Scientist: Which surface does this minibinder cover?

Colleague: The N-terminal strand and a helical patch of a RusA family crossover junction endodeoxyribonuclease from Bacillaceae. All structures and binding effects here are computed, not measured.

Scientist: The target is MSEVHRFFFPFTGKVKTQLKIVKKKDGSTGLIKPSNVKKFEKEIRKHLSIAFPTELRPLHGYIEFTLNHYTKYKRDSTGLLVPEQYAQFDLDNLLKTVQDCFQPYKKKFTKYNEDGTAKKTEKGNVSYEWIELEAGIISNDKFVYRDASNWIPVESKEDEGIEVFIRLMEEKELFKVIIPCGEIKNYKINY

The starting binder is MISFEYRSSSPETPRYYPLIRRLVKRNARKFGYRAYVYRRRIRLPNGSYALIIRFLFKKLKKR

Predicted complex (target, then binder):
């Protein structure tokens, strides 16, 4: 049996919104897209910092990263189930955003000369150094050999959330072809 | 609330359970959270056992 780690975040947040540019009174551009995503990332990272000690980081092996996004559904005009707010919904973006939160947290810092002035590159730009502030649960995304994101319809907002499975694959699994067929296995992992 | 779960099929994994439990509970407390721990042993098809550890995190209320 493979080693499996499950995380559940009891919130979905708006991972991405298409917002119009807002001009402030001083003529500057309003904050759009990045602030909403950054807030969501901070919340995920905060939960991971609480739940998963540095001493257990990183997980080593062949990683399968699976994300299940549980949101309330509605029916569209054809009767198909869709996310209630699907215009603000992008599984690929969510997967990348959440997966990035499992990787090392790094920040760039200005490099300084001995006299305290900002160090410059040969082109005259400020020179930066990247410093790791927190180890990742995943050391590098190159070890993510398989990933997927899924939408899971729920009837009520109380059941909404983001579920992450990290499975450490066995080496032999890397040589098996995954065939997209209609086989559906209905099982629950009791936790 | 965050659920963190750890599952292993190795018999030697139960031997490290007390350390993992201590580290997770201590770490959560540093952030003002209490980690509730639930442990369950399951029997695998080959007759060996795996340990499932579930951690539930709740924020400590200060008044």
């Amino acid at each position: 049996m493979s080693e499996v780690h499950r995380f559940f975040f009891p919130f979905t947040g708006k991972v991405k919104t298409q917002l119009k540019i807002v001009k402030k009174k001083d003529g500057s551009t309003g904050l759009i897209k990045p602030s909403n995503v950054k807030k969501f990332e901070k919340e995920i990272r905060k939960h991971l910092s609480i739940a998963f000690p540095t001493e257990l980081r990183p997980l080593h092996g062949y990683i399968e990263f699976t994300l299940n996004h549980y949101t309330k559904y509605k029916r569209d005009s054809t009767g198909l189930l869709v996310p209630e707010q699907y215009a603000q919904f992008d599984l690929d973006n969510l997967l990348k955003t959440v997966q990035d939160c499992f990787q090392p947290y790094k920040k760039k810092f200005t490099k300084y000369n001995e006299d305290g002035t900002a160090k410059k590159t040969e082109k005259g730009n400020v020179s930066y150094e990247w410093i790791e502030l927190e180890a990742g649960i995943i050391s590098n995304d190159k070890f993510v050999y398989r990933d997927a994101s899924n939408w899971i319809p729920v009837e009520s907002k109380e059941d909404e959330g983001i579920e992450v499975f990290i499975r450490l694959m066995e080496e032999k699994e890397l040589f098996k072809v995954i065939i997209p067929c209609g086989e559906i296995k209905n099982y629950k992992i009791n936790y | 609330m965050i659920s963190f779960e750890y599952r292993s099929s190795s018999p030697e994994t139960p031997r490290y359970y007390p350390l993992i439990r201590r580290l997770v509970k201590r770490n959560a407390r540093k952030f003002g959270y209490r980690a509730y721990v639930y442990r369950r042993r399951i029997r695998l098809p080959n007759g060996s056992y795996a340990l499932i550890i579930r951690f539930l995190f709740k924020k400590l209320k200060k008044r």

We begin with binder phenylalanine 31 to tyrosine and tyrosine 33 to glycine. Both originals touch target Ile50, and Phe31 also meets target Ser49. What is the predicted effect on binding?

Colleague: A large decline, with no reliable placement. Glycine may cost both packing and strand stability, though the substitutions aren't separated.

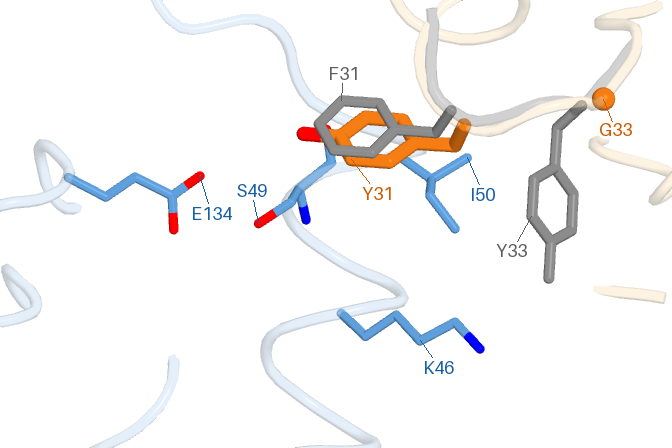
Phenylalanine 31 to tyrosine and tyrosine 33 to glycine near target Ser49 and Ile50, with old side chains gray, new ones orange and target residues blue. These views use one predicted model apiece and draw its polar contacts as dashes; the description keeps to bonds found in a majority of the models.

Scientist: Tyrosine 33 to histidine and phenylalanine 57 to leucine replace rings touching target Ile50 and, for Phe57, Ala51. Is predicted binding tighter or looser?

Colleague: Much looser, with the pose uncertain. Smaller side chains may cover that hydrophobic patch poorly.

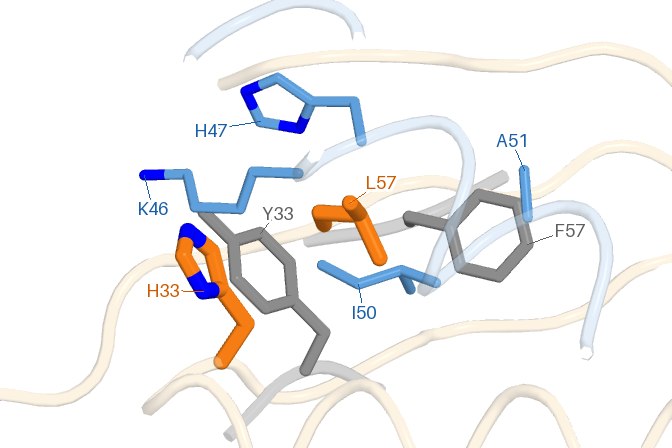
Tyrosine 33 to histidine and phenylalanine 57 to leucine near target Ile50 and Ala51.

Scientist: Take isoleucine 2 to threonine and asparagine 27 to isoleucine. Ile2 grazes target Pro10; helical Asn27 hydrogen-bonds to the target backbone at Ser49 and Ile50 and touches Pro53. Would recognition suffer?

Colleague: Severely, the predictions say, and no dependable pose emerges. Isoleucine's side chain cannot make those bonds, which may contribute.

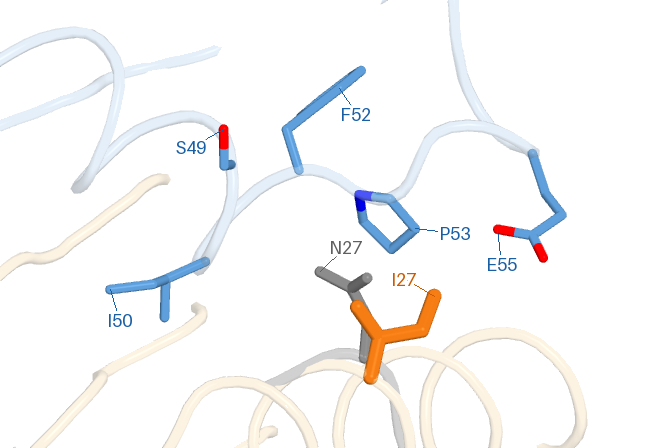
Asparagine 27 to isoleucine near target Ser49, Ile50 and Pro53.

Scientist: What follows from asparagine 27 to phenylalanine with phenylalanine 4 to histidine, where Phe4 brushes target Ala51?

Colleague: A steep predicted decline, again without a clear pose. Losing Asn27's hydrogen bonds is a plausible shared cause.

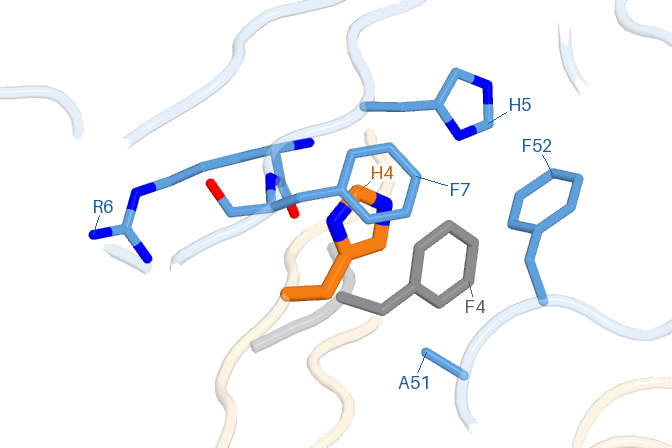
Phenylalanine 4 to histidine near target Phe7 and Ala51.

Scientist: Tyrosine 6 to serine removes a ring lying against target His5, and comes with phenylalanine 57 to leucine. Tighter or looser?

Colleague: Looser, as modelled. Ser6 hydrogen-bonds to target His5, but Leu57 keeps only Ile50, and binder Asn27 loses its Ile50 and Pro53 contacts. Reduced aromatic packing probably outweighs the gains.

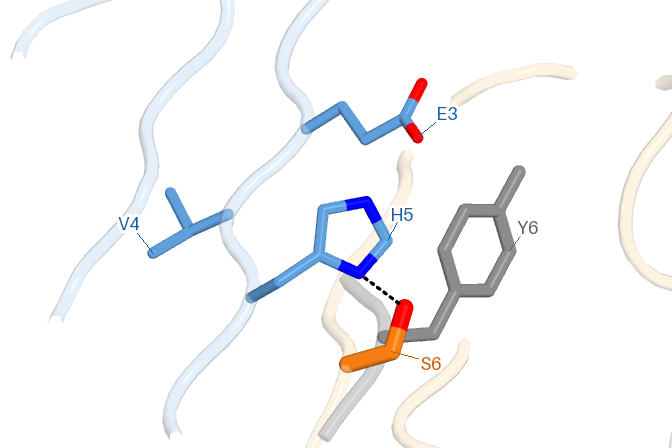
Tyrosine 6 to serine near target His5.

Scientist: Now isoleucine 2 to leucine and arginine 7 to glutamine. Arg7, on the binder's first strand, skims target Val4, Asn190 and Tyr191. Would this impair recognition?

Colleague: No, predicted recognition improves, and both substitutions carry forward. Gln7 forms a backbone hydrogen bond with target Arg6, Leu2 rests on target Pro10, and binder Ala50 meets target Met1. Removing a positive charge beside Arg6 may ease strand pairing.

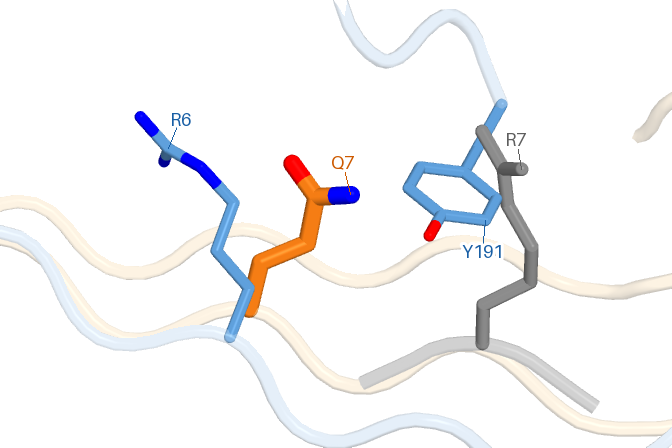
Arginine 7 to glutamine near target Arg6.

Scientist: What about serine 3 to methionine and proline 11 to isoleucine? The originals lightly touch target Pro10 and Met1, respectively.

Colleague: Computed binding declines against the best design so far. Both replacements make only glancing contacts, which don't explain the loss.

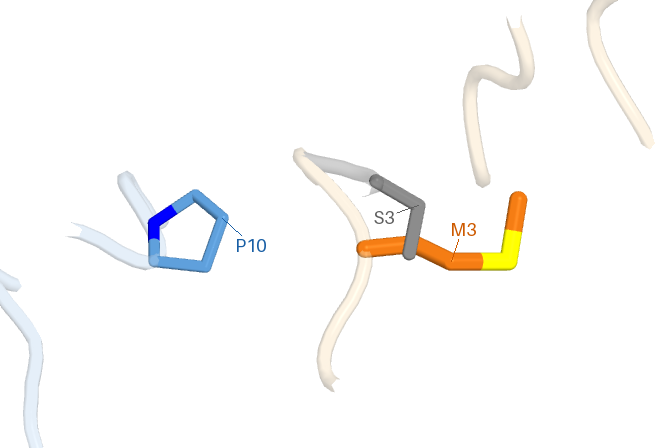
Serine 3 to methionine near target Pro10.

Scientist: Leucine 2 to phenylalanine alters the contact with target Pro10, while tyrosine 16 to leucine replaces a helix residue grazing target His5. Tighter or looser?

Colleague: Looser, by prediction. The binder shifts, Leu16 has no lasting contact, and Phe2 takes target His47 and Ile50 from binder Phe4. The rings may compete for one patch.

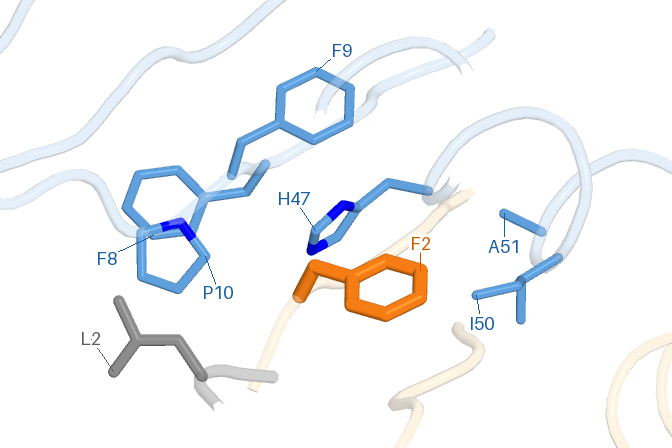
Leucine 2 to phenylalanine near target Pro10, His47 and Ile50.

Scientist: This round brings glutamine 7 to arginine and serine 9 to threonine, where the backbone pairs with target Arg6 and Val4, respectively. Would recognition weaken?

Colleague: Yes, sharply in the model. Arg7 now pairs with target Val4, and Thr9 with target Ser2. The strand slips by two residues, perhaps through repulsion between the arginines.

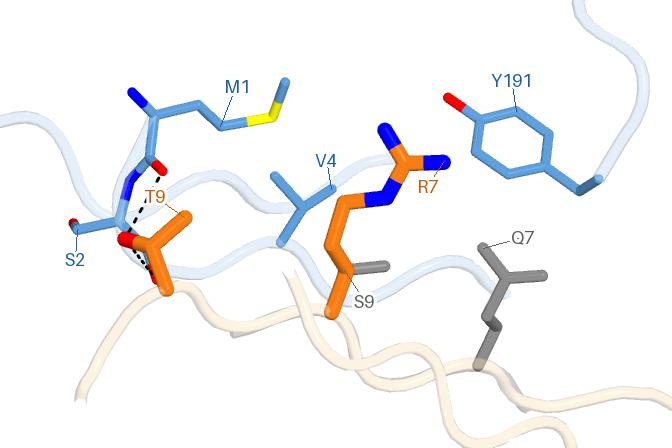
Glutamine 7 to arginine and serine 9 to threonine near target Ser2 and Val4.

Scientist: Consider phenylalanine 4 to tyrosine and tyrosine 6 to isoleucine. Phe4 covers target His47 and Ile50; Tyr6 covers target His5, Phe7 and Phe52. The binding consequence?

Colleague: Essentially none is predicted, and neither is kept. The binder shifts and loses backbone pairings, but Tyr4 inherits Tyr6's partners, possibly compensating, while Ile6 meets target Glu3 and His5.

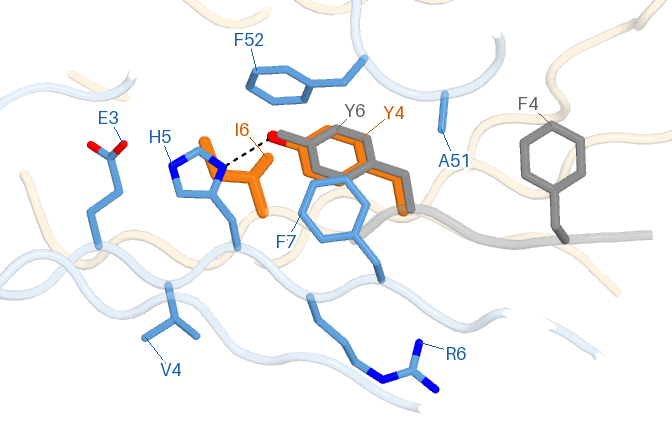
Phenylalanine 4 to tyrosine and tyrosine 6 to isoleucine near target His5, Phe7 and Phe52.

Scientist: Serine 9 to threonine and tyrosine 33 to tryptophan change residues contacting target Val4 and Ile50, respectively. Tighter or looser?

Colleague: Predicted tighter, and both carry forward. Each keeps its partner, with Thr9 adding target Met1 and Trp33 adding target His47. The binder's own Met1 gains target Phe9, Pro10 and Phe11. An extra methyl and a broader ring plausibly bury more surface, though neither earns sole credit.

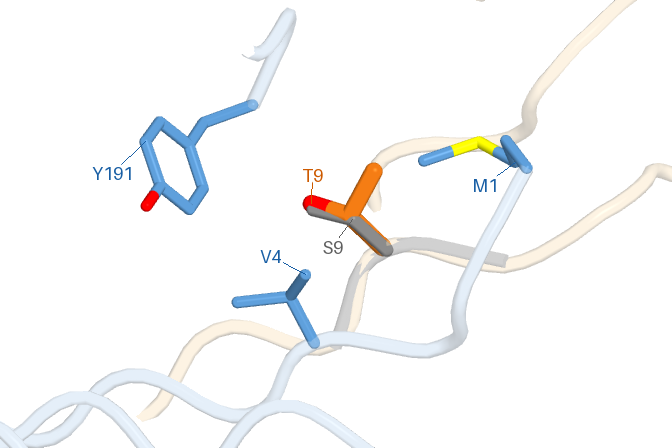
Serine 9 to threonine near target Met1 and Val4.

Scientist: Methionine 1 to tryptophan changes that residue, and phenylalanine 57 to tyrosine changes the ring on target Ile50 and Ala51. Would recognition be impaired?

Colleague: Yes, a large loss is expected. In a shifted pose, Trp1 merely brushes target Pro10, while Tyr57 leaves Ile50 and hydrogen-bonds to Ala51's backbone. That bond probably cannot repay the lost packing.

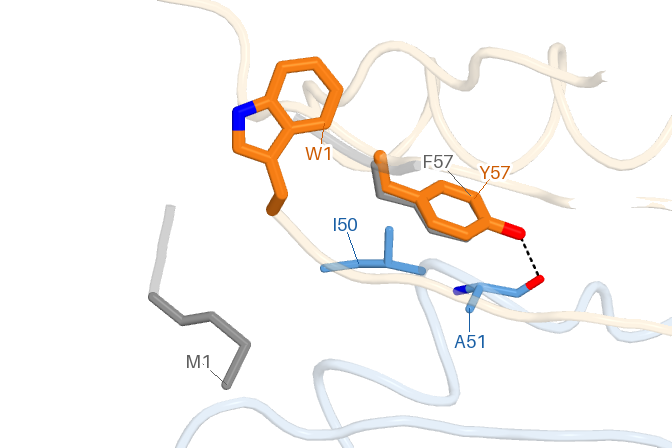
Methionine 1 to tryptophan and phenylalanine 57 to tyrosine near target Ile50 and Ala51.

Scientist: Next, glutamate 5 to isoleucine and phenylalanine 31 to glutamine. Glu5 makes a salt bridge with target Arg6 and pairs with Phe8's backbone; Phe31 lies on target Ser49 and Ile50. What happens to binding?

Colleague: Little change is computed, and neither is kept. Ile5 loses the salt bridge but preserves the pairing. Gln31 still touches Ile50 and hydrogen-bonds to Ser49's backbone, perhaps offsetting the missing ring.

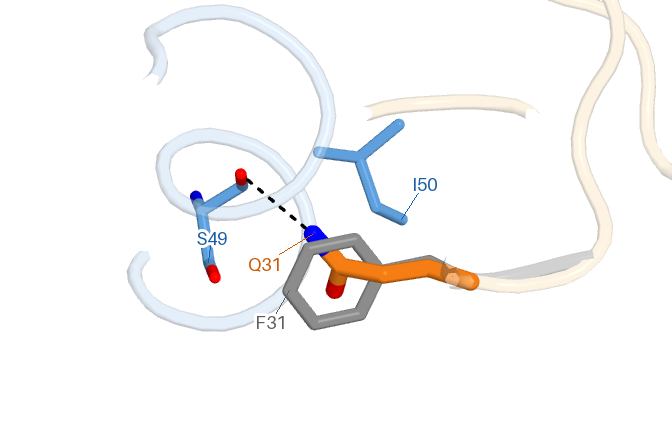
Phenylalanine 31 to glutamine near target Ser49 and Ile50.

Scientist: Phenylalanine 31 to valine and phenylalanine 57 to methionine replace two rings on target Ile50. Tighter or looser than the best design so far?

Colleague: Far looser in prediction, with no trustworthy pose. Short valine and flexible methionine may enclose Ile50 poorly.

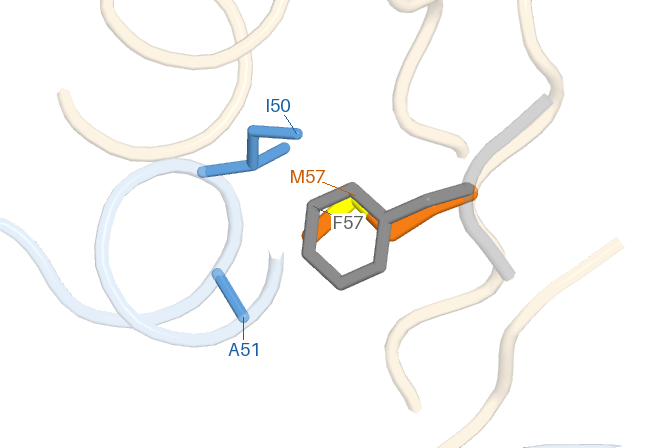
Phenylalanine 57 to methionine near target Ile50 and Ala51.

Scientist: And phenylalanine 57 to aspartate with leucine 44 to methionine, where Leu44 touches target Met1? Would recognition suffer?

Colleague: Greatly, as modelled. Neither replacement holds a steady contact, the pose moves, and binder Met1 leaves target Phe9, Pro10 and Phe11. A charge probably suits the nonpolar Ile50 and Ala51 patch badly.

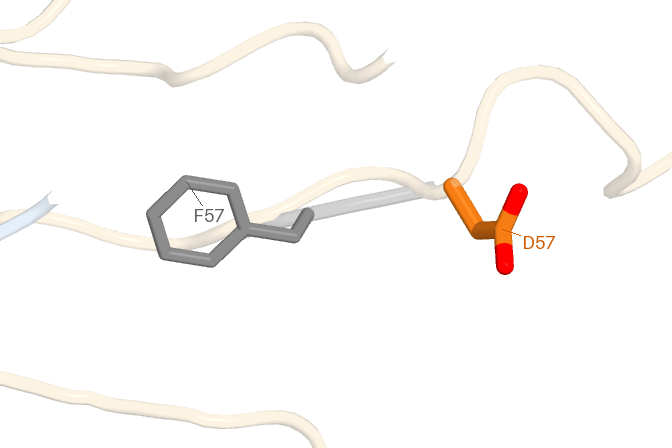
Phenylalanine 57 to aspartate in the binder.

Scientist: Which design is best overall?

Colleague: The one combining isoleucine 2 to leucine, arginine 7 to glutamine, serine 9 to threonine and tyrosine 33 to tryptophan. It is predicted to bind far better than the start, with a confidently modelled interface.

Its sequence is MLSFEYQSTSPETPRYYPLIRRLVKRNARKFGWRAYVYRRRIRLPNGSYALIIRFLFKKLKKR

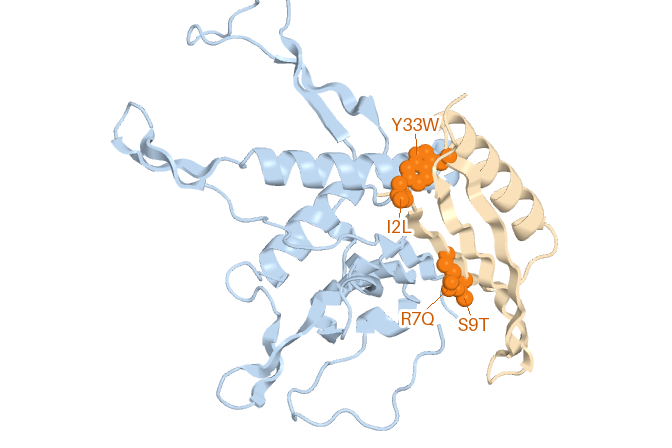
The final complex, with the target pale blue, the binder pale orange and substituted side chains as orange spheres.

Scientist: So what does this target want?

Colleague: The predictions favor a binder strand whose positions 5, 7 and 9 pair with target Phe8, Arg6 and Val4, with neutral glutamine at 7 and threonine at 9. They favor binder Phe4, Trp33 and Phe57 around target Ile50, Tyr6 against target His5, Phe7 and Phe52, and Asn27 bonding to the target helix's backbone. Flexible methionine suits binder position 1, while position 31 appears to tolerate glutamine and Glu5's salt bridge seems dispensable.

Since substitutions come in pairs, individual blame is inferred. Still, the predictions argue against arginine at 7, large rings at 1 or 2, hydrophobic residues at 27, smaller residues at 33, and replacing Phe57.